The binder covers a mostly helical surface of the bacterial large ribosomal subunit protein uL29. Two stretches of the target form this surface, one near each end of the chain, and both mix charged side chains with hydrophobic ones.

Target sequence: MKNYELREMDIAELKLQLQELNRTMFNLRYQKITNRLENNLRIRDVRREIARVNTIITEKTKSVERKA

The binder is a nanobody (VHH) of 116 residues, which starts as: EVQLVESGGGQVETGGSLRLSCQASGSEFWRLILAWFRQRPGKEREFVATIILSNSLTTYGSSVKGRFTISRDNAKSTVYLQMNSLKPEDTAVYYCYAERRRSESWGQGTQVTVSS

This is the structural model for those sequences.
């Protein structure tokens, strides 16, 4: 998902996105432990997406501080 | 559209305490970012504190950190600002602010006066 799409979401929607990403990460880690993970880059990509969503949440919080 | 009503302002002596309330209506309370701002005489409006209601994350302006506490009561759709160790410099009109996505709302403001 692109950054501008994430920035259009409210914090509650972004938290739902994080929940889905964390569930995906859990499934990928389970696949890795059981030697069923076909694409090792998937874990990296999902980790990066989680970081992006957390960054957007921080940006929204800081933008509130500047509404003065 | 969110409507905000502040209350709890008044006059208090230096070192005293006061609790402001901001009741929100007309929106899903838990989805809001709620914040307090204040405007001191002759100054621009400045940030005081914020709470993200979906995860309870709080942030404070440097001039009030350690003295002010923001909190919430979900059942009453209300956010509080507990102001302790008040100083004359805290004299201001305090405004409640809320946002969700692109929607923004401000309250009418409540006067806080801290006397020497």
């Amino acid at each position: 998902m692109k950054n501008y799409e994430l920035r259009e979401m409210d914090i509650a929607e972004l938290k739902l996105q994080l929940q889905e990403l964390n569930r995906t990460m859990f499934n990928l880690r389970y696949q890795k432990i059981t030697n069923r993970l076909e694409n090792n880059l998937r874990i990296r990509d999902v980790r990066r997406e989680i970081a992006r969503v957390n960054t957007i949440i921080t940006e929204k919080t800081k933008s509130v501080e500047r509404k003065a | 559209e969110v409507q905000l009503v502040e209350s709890g302002g008044g006059q208090v002596e230096t070192g005293g305490s006061l609790r402001l309330s901001c009741q929100a209506s007309g929106s899903e309370f838990w989805r809001l970012i709620l914040a307090w701002f204040r405007q001191r005489p002759g100054k621009e409006r400045e940030f005081v504190a914020t709470i993200i209601l979906s995860n309870s994350l709080t942030t404070y302006g440097s001039s009030v950190k350690g003295r002010f506490t923001i909190s919430r009561d979900n059942a009453k759709s209300t956010v509080y600002l507990q102001m302790n160790s008040l100083k004359p410099e805290d004299t201001a009109v305090y405004y409640c602010y809320a946002e969700r996505r692109r929607s923004e709302s401000w309250g009418q403001g409540t006067q806080v006066t801290v006397s020497s």

Numbering is sequential along each chain and follows no antibody scheme. Every structure and outcome here is a prediction, and none rests on a binding measurement.

In the starting model, binder arginines R31, R100, R101 and R102 face an acidic patch made of target E8, D10 and E13. Binder I33 and I52 lie against target I11, while binder F37, F47, Y97 and W106 cover the target's C-terminal stretch. Each candidate is built on, and compared with, the best design so far, called the reference.

## Candidate 1: S54V+R101G+R102D

Introduced into the binder, S54V+R101G+R102D gives a lower predicted affinity. In the reference, S54 contacts target A12 and K15, while R101 and R102 form salt bridges with target E13 and E8, respectively. The candidate cannot be placed reliably. Removing two positive charges and adding a negative one beside an acidic patch is a plausible cause, though the replacements are not separated.

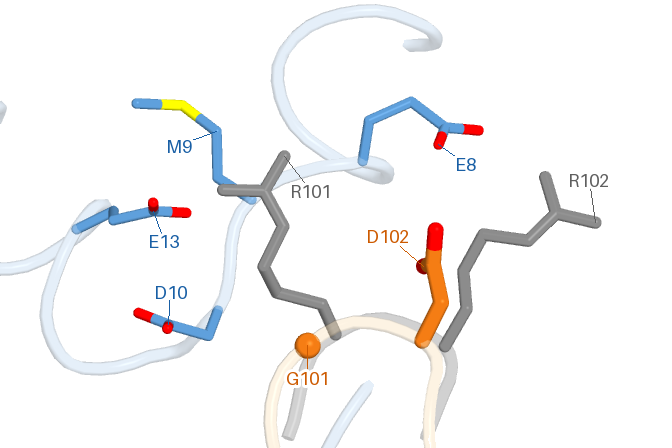
R101G and R102D, laid onto the reference pose, with old side chains gray, new ones orange, and target E8, M9, D10 and E13 blue. Each close-up shows one of several predicted models, with close polar atoms joined by dashes; the description keeps to bonds found in a majority of the models.

## Candidate 2: A35V

Think of A35V as a predicted downgrade to binding. Binder A35, in CDR1, only grazes target V64, and the valine version has no dependable bound model. The contacts do not explain the loss, although the position may lack room for a branched side chain.

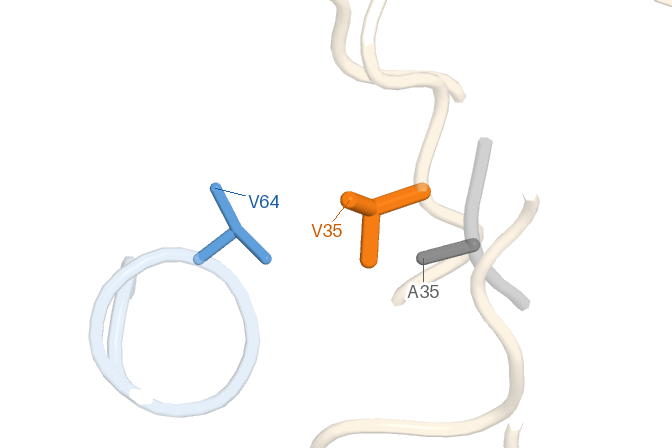
A35V beside target V64.

## Candidate 3: I33F+R101F+R102K

With I33F+R101F+R102K, the binder is expected to rank below the reference. I33 normally rests on target I11 and V64, linking both stretches of the site, and the two CDR3 arginines pair with target glutamates. The new contacts are uncertain. A ring at position 33 may be too bulky, but the CDR3 replacements could also contribute.

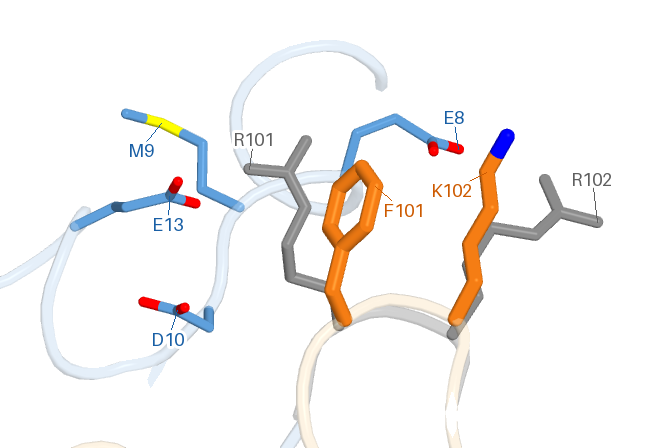
R101F and R102K, laid onto the reference pose, near target E8, M9, D10 and E13.

## Candidate 4: R31K

The computed outcome of R31K is a loss of binding to the target. R31, in CDR1, forms a salt bridge with target D10 and leans on A12. Lysine keeps the charge, yet no trustworthy pose emerges. This suggests a need for arginine's longer reach or its broad, hydrogen-bonding guanidinium group.

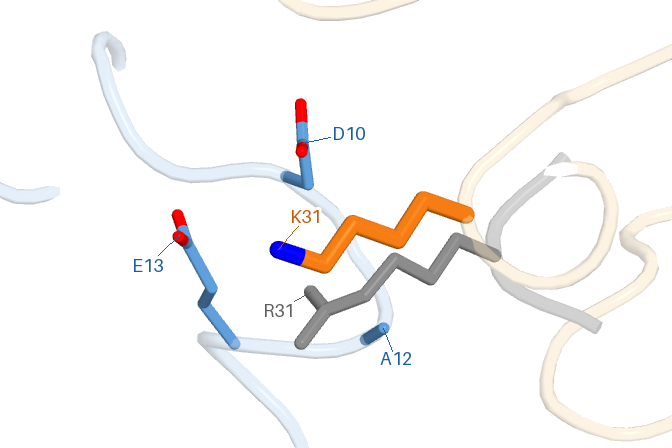
R31K with target D10, A12 and E13.

## Candidate 5: R31Y+S54I+Y97R

After R31Y+S54I+Y97R, the binder is predicted to lose affinity relative to the reference. Its placement is unresolved. Tyrosine cannot keep the salt bridge to target D10, isoleucine adds bulk beside target A12 and K15, and arginine puts a positive charge where a ring lay against target K67. Any of these could hurt.

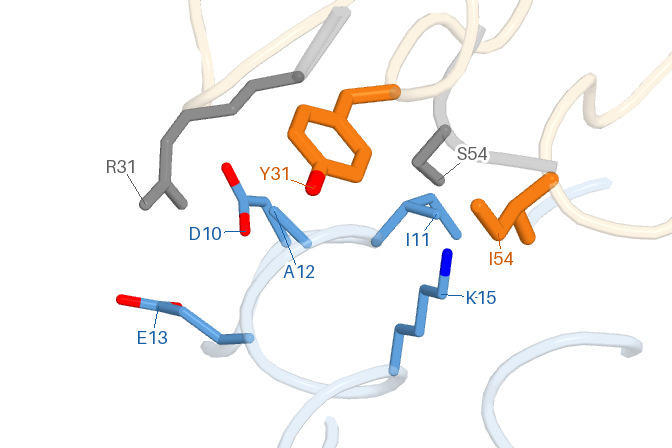
R31Y and S54I with target D10, I11, A12, E13 and K15.

## Candidate 6: R31S

Introduced alone, R31S compromises the modelled affinity. Serine is too short and uncharged to reproduce arginine's link to target D10, and no clear binding arrangement is found. Since lysine also falls short, both shape and charge may matter here. The starting design remains the reference.

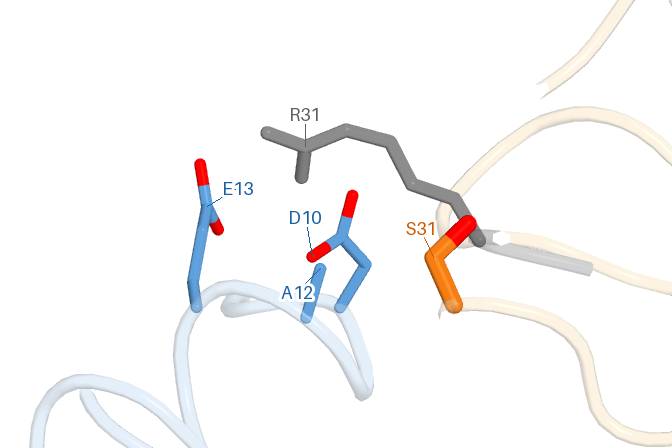
R31S with target D10, A12 and E13.

## Candidate 7: N55D

Think of N55D as a predicted upgrade to binding. In CDR2, N55 brushes target I11 and K15, whereas aspartate brushes only K15. Its negative charge may attract that lysine even without close contact. Elsewhere, binder I33 gains packing on target K60 and binder L53 on target I11, while binder S54 loses its contact with target A12 and its backbone hydrogen bond to K15. N55D is carried forward.

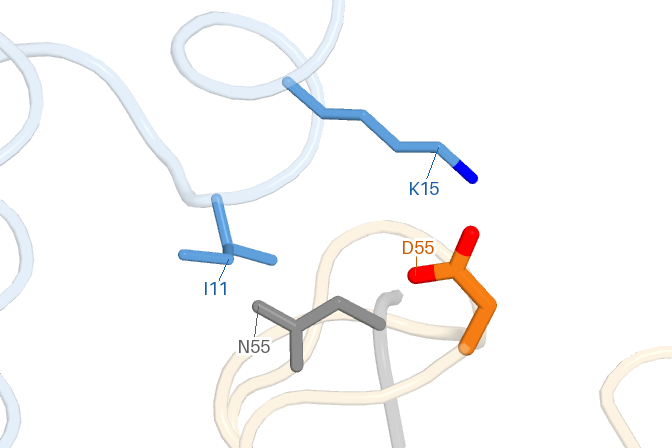
N55D beside target I11 and K15.

## Candidate 8: L53V+S54W+Y97F

With L53V+S54W+Y97F, the binder is predicted to rank above the reference. Position 54 trades a hydrogen bond to target K15 for a broad indole ring lying across target A12, K15 and L16. V53 gives up leucine's contacts with target I11 and K15, and F97 keeps tyrosine's with target V64 and K67.

Binder R31 also gains a salt bridge to target E13, and binder I52 and D55 settle against target K15, although I33 leaves target K60. The tryptophan's added packing is an appealing explanation, but it is not tested alone. All three replacements enter the reference.

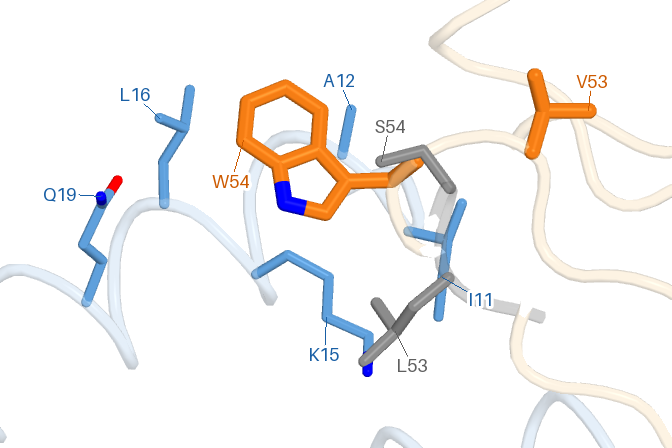
S54W and L53V with target I11, A12, K15, L16 and Q19.

## Candidate 9: T50S+F97Y+R101W

The predicted outcome of T50S+F97Y+R101W is weaker binding. W101 lies against target E8 and D10 but lacks arginine's salt bridge to E13 and hydrogen bond to the E8 backbone. S50 loses a faint touch on target E65, and Y97 keeps the same partners. Binder W54, T59 and E99 lose contacts with target A12, E65 and V64, respectively, so the cost may be spread across the interface.

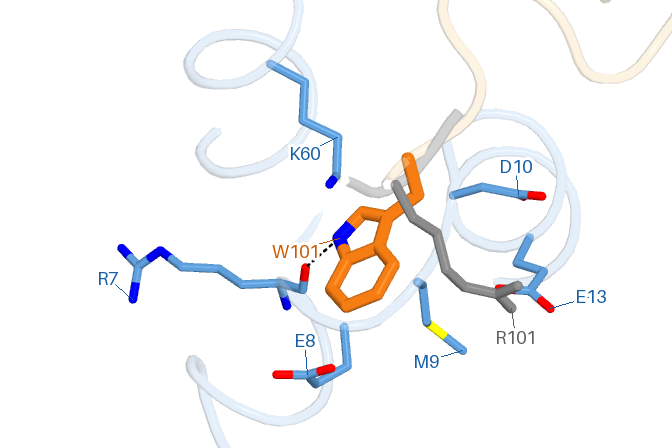
R101W among target R7, E8, M9, D10, E13 and K60.

## Candidate 10: R101H

After R101H, the binder's expected affinity is about level with the reference. Histidine keeps the hydrogen bond to the backbone of target E8 and rests on that residue, but gives up target D10 and E13. Binder R100 also loses packing on target D10. The salt bridge from position 101 appears dispensable, but with no gain, the reference keeps arginine.

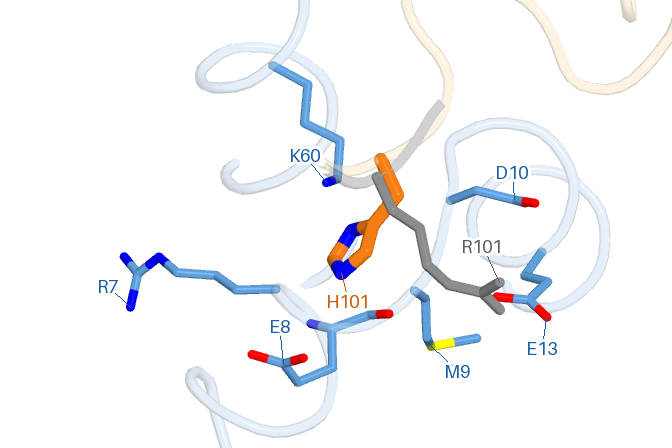
R101H among target R7, E8, M9, D10, E13 and K60.

## Candidate 11: E99F+R100K+R101Y

Introduced together, E99F+R100K+R101Y severely compromises predicted affinity. In the reference, this CDR3 segment touches target V64 through E99, pairs with target D10 through R100, and reaches target E13 through R101. No convincing complex is obtained for the candidate. Because position 101 tolerates histidine, suspicion leans toward the other two positions, though tyrosine is not cleared.

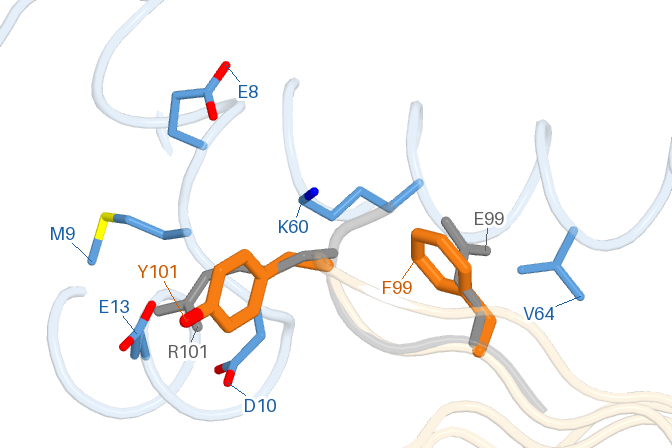
R101Y and E99F, laid onto the reference pose, near target E8, D10, E13, K60 and V64.

## Candidate 12: R101A

Think of R101A as neutral for predicted binding. Alanine stays against target D10 but loses the bonds to target E8 and E13. A backbone hydrogen bond to target K60 appears, along with a salt bridge from binder E99 to that lysine, and these may compensate. A well-connected side chain is not necessarily an essential one. The reference is unchanged.

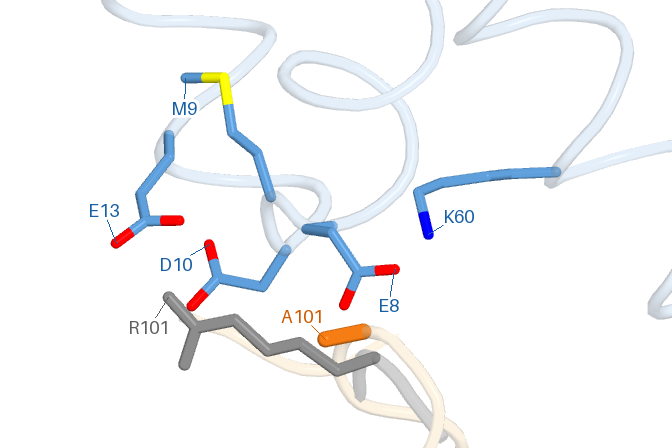
R101A with target E8, M9, D10, E13 and K60.

## Candidate 13: I52V

With I52V, the binder is expected to rank alongside the reference. Shorter by one carbon, this CDR2 side chain still meets target I11 but no longer reaches K15. The hydrophobic contact with I11 may therefore be the more useful of the two. I52 stays.

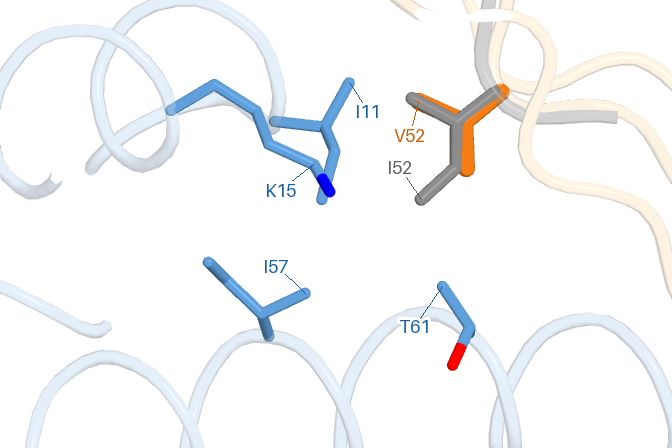
I52V with target I11, K15, I57 and T61.

## Candidate 14: W30Y+L34M+E104D

The computed outcome of W30Y+L34M+E104D is a gain in binding to the target. Y30 covers target A12 as tryptophan did, and position 34 has no lasting target contact before or after. In CDR3, the shorter D104 preserves both packing and a salt bridge with target K67. Binder D55 stops packing against target K15, though the two are joined by a salt bridge in this design. These similar contacts leave the gain unexplained. All three replacements are carried forward.

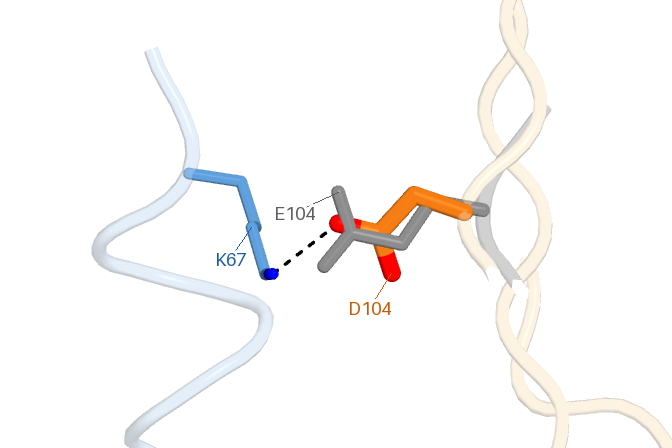
E104D beside target K67.

## Candidate 15: W54H+R100D+R101F

After W54H+R100D+R101F, the binder shows a large predicted loss in affinity, and its position on the target is uncertain. Histidine offers less surface than tryptophan to target A12, K15 and L16, and phenylalanine removes a charge facing the acidic patch. Aspartate at position 100 would probably repel target D10, the former arginine's partner. Their shares of the loss are unknown.

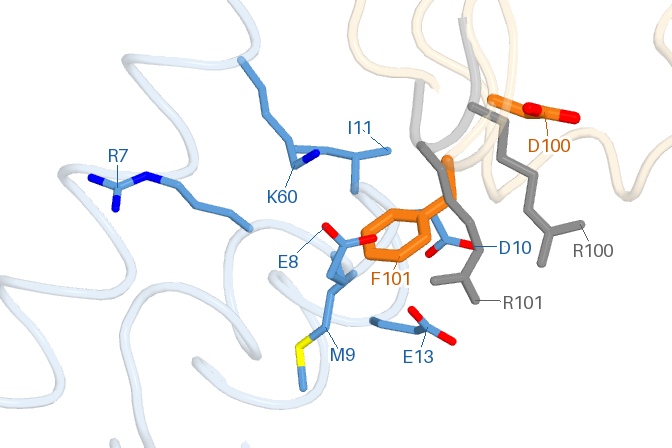
R101F and R100D, laid onto the reference pose, near target E8, D10, I11, E13 and K60.

## Candidate 16: Y30W+R31F+I33L

Introduced into CDR1, Y30W+R31F+I33L gives a far lower modelled affinity, with no reliable pose. Tryptophan at position 30 is compatible with earlier references, so the other replacements are likelier causes. Phenylalanine cannot form R31's salt bridges with target D10 and E13, and leucine changes the branching of the side chain that sits on target I11 and V64.

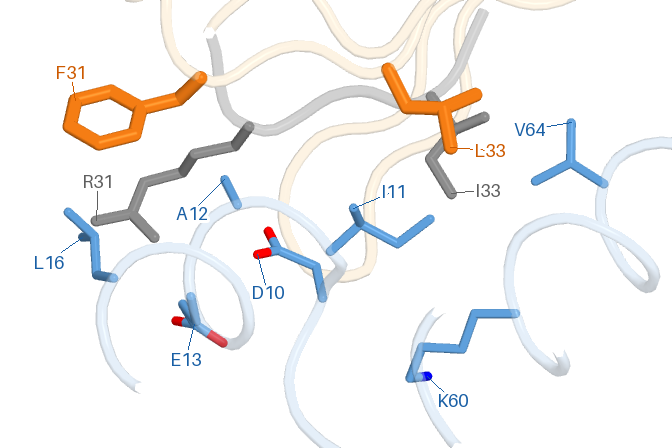
R31F and I33L with target D10, I11, A12, E13 and V64.

## Candidate 17: I52L+F97W+R102K

Think of I52L+F97W+R102K as a major downgrade to predicted binding. Locally, little changes: L52 keeps target I11 but loses K15, W97 still covers target V64 and K67, and K102 still pairs with target E8. Farther away, binder W54 loses target A12 and L16, and binder I33 moves from target V64 to K60 as framework F37 and F47 meet V64. Together, three conservative replacements seem to shift how the binder sits.

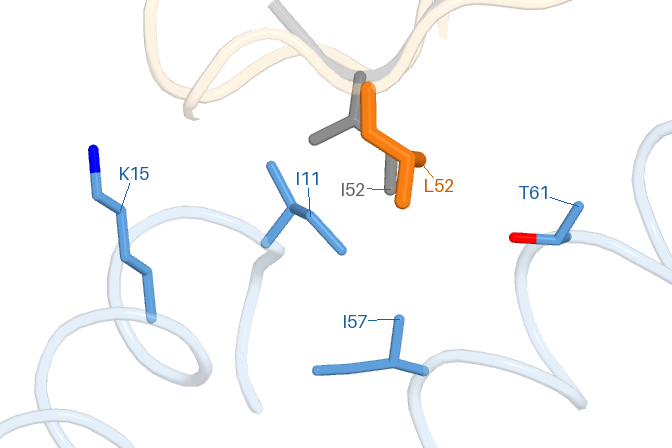
I52L with target I11, K15, I57 and T61.

## Candidate 18: I33M+D55A+R100H

With I33M+D55A+R100H, the binder is predicted to rank far below the reference. Its new contacts cannot be read with confidence. Alanine removes the charge paired with target K15, mostly neutral histidine is a poor substitute opposite target D10, and flexible methionine replaces a compact contact on target I11 and V64. Several anchors may weaken at once.

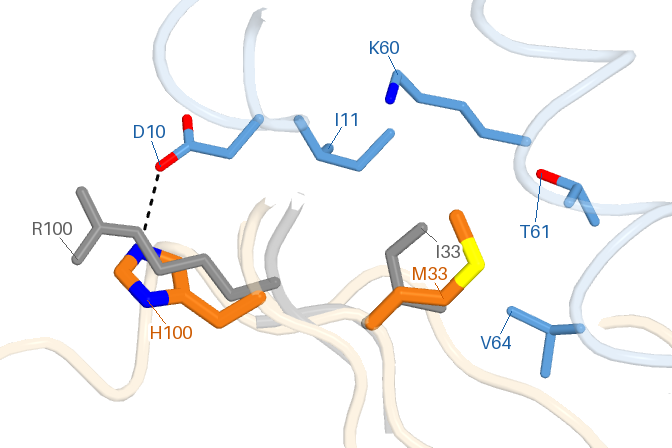
I33M and R100H with target D10, I11, K60, T61 and V64.

## Candidate 19: R31K

On the current reference, the predicted outcome of R31K is again a loss of binding. This time the contacts can be read: lysine stays against target A12 but loses the packing on D10 and the salt bridges to D10 and E13. Binder D55 regains packing on target K15, without making up the difference. This supports the inference that arginine's geometry matters here, and R31 stays.

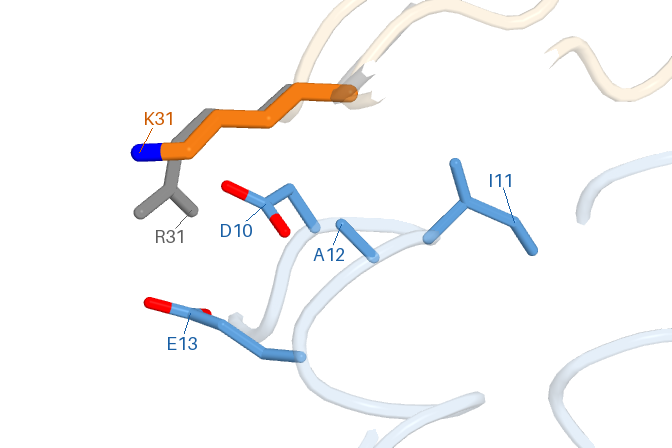
R31K with target D10, I11, A12 and E13.

## The resulting design

The best design carries W30Y+L34M+L53V+S54W+N55D+Y97F+E104D. It is predicted to bind far better than the starting design, and its interface is modelled with moderate confidence.

Final sequence: EVQLVESGGGQVETGGSLRLSCQASGSEFYRLIMAWFRQRPGKEREFVATIIVWDSLTTYGSSVKGRFTISRDNAKSTVYLQMNSLKPEDTAVYYCFAERRRSDSWGQGTQVTVSS

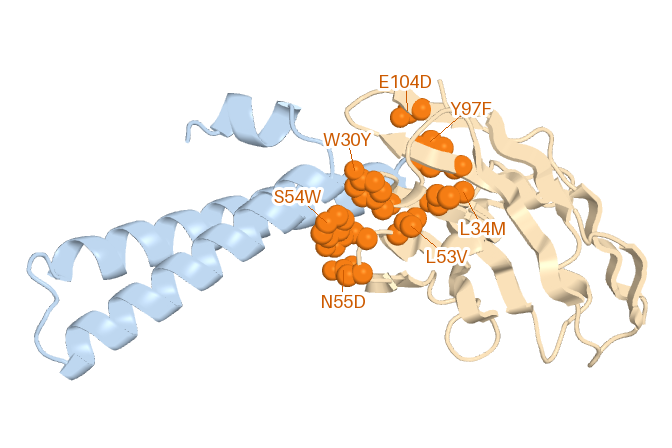
The whole final complex, with the target pale blue, the binder pale orange, and side chains that differ from the start as orange spheres.

Against the target's acidic patch, the predictions favor arginine, most clearly at binder position 31, where even lysine falls short. R100 and R102 pair with target D10 and E8, although neither is tested alone. Position 101 is more forgiving and accepts histidine or alanine.

Around target I11, A12, K15 and L16, the favored binder has isoleucine at 33, isoleucine or valine at 52, aromatic residues at 30 and 54, and aspartate at 55. Only the aspartate's benefit is isolated. Near target V64, E65 and K67, it has phenylalanine at 97 and an acidic side chain at 104, supported by framework F37, F47 and W106.

The predictions argue against replacing R31 or enlarging A35 to valine. Less directly, they disfavor combinations that put acidic residues opposite the acidic patch, reshape I33, or draw W54 away from the target helix.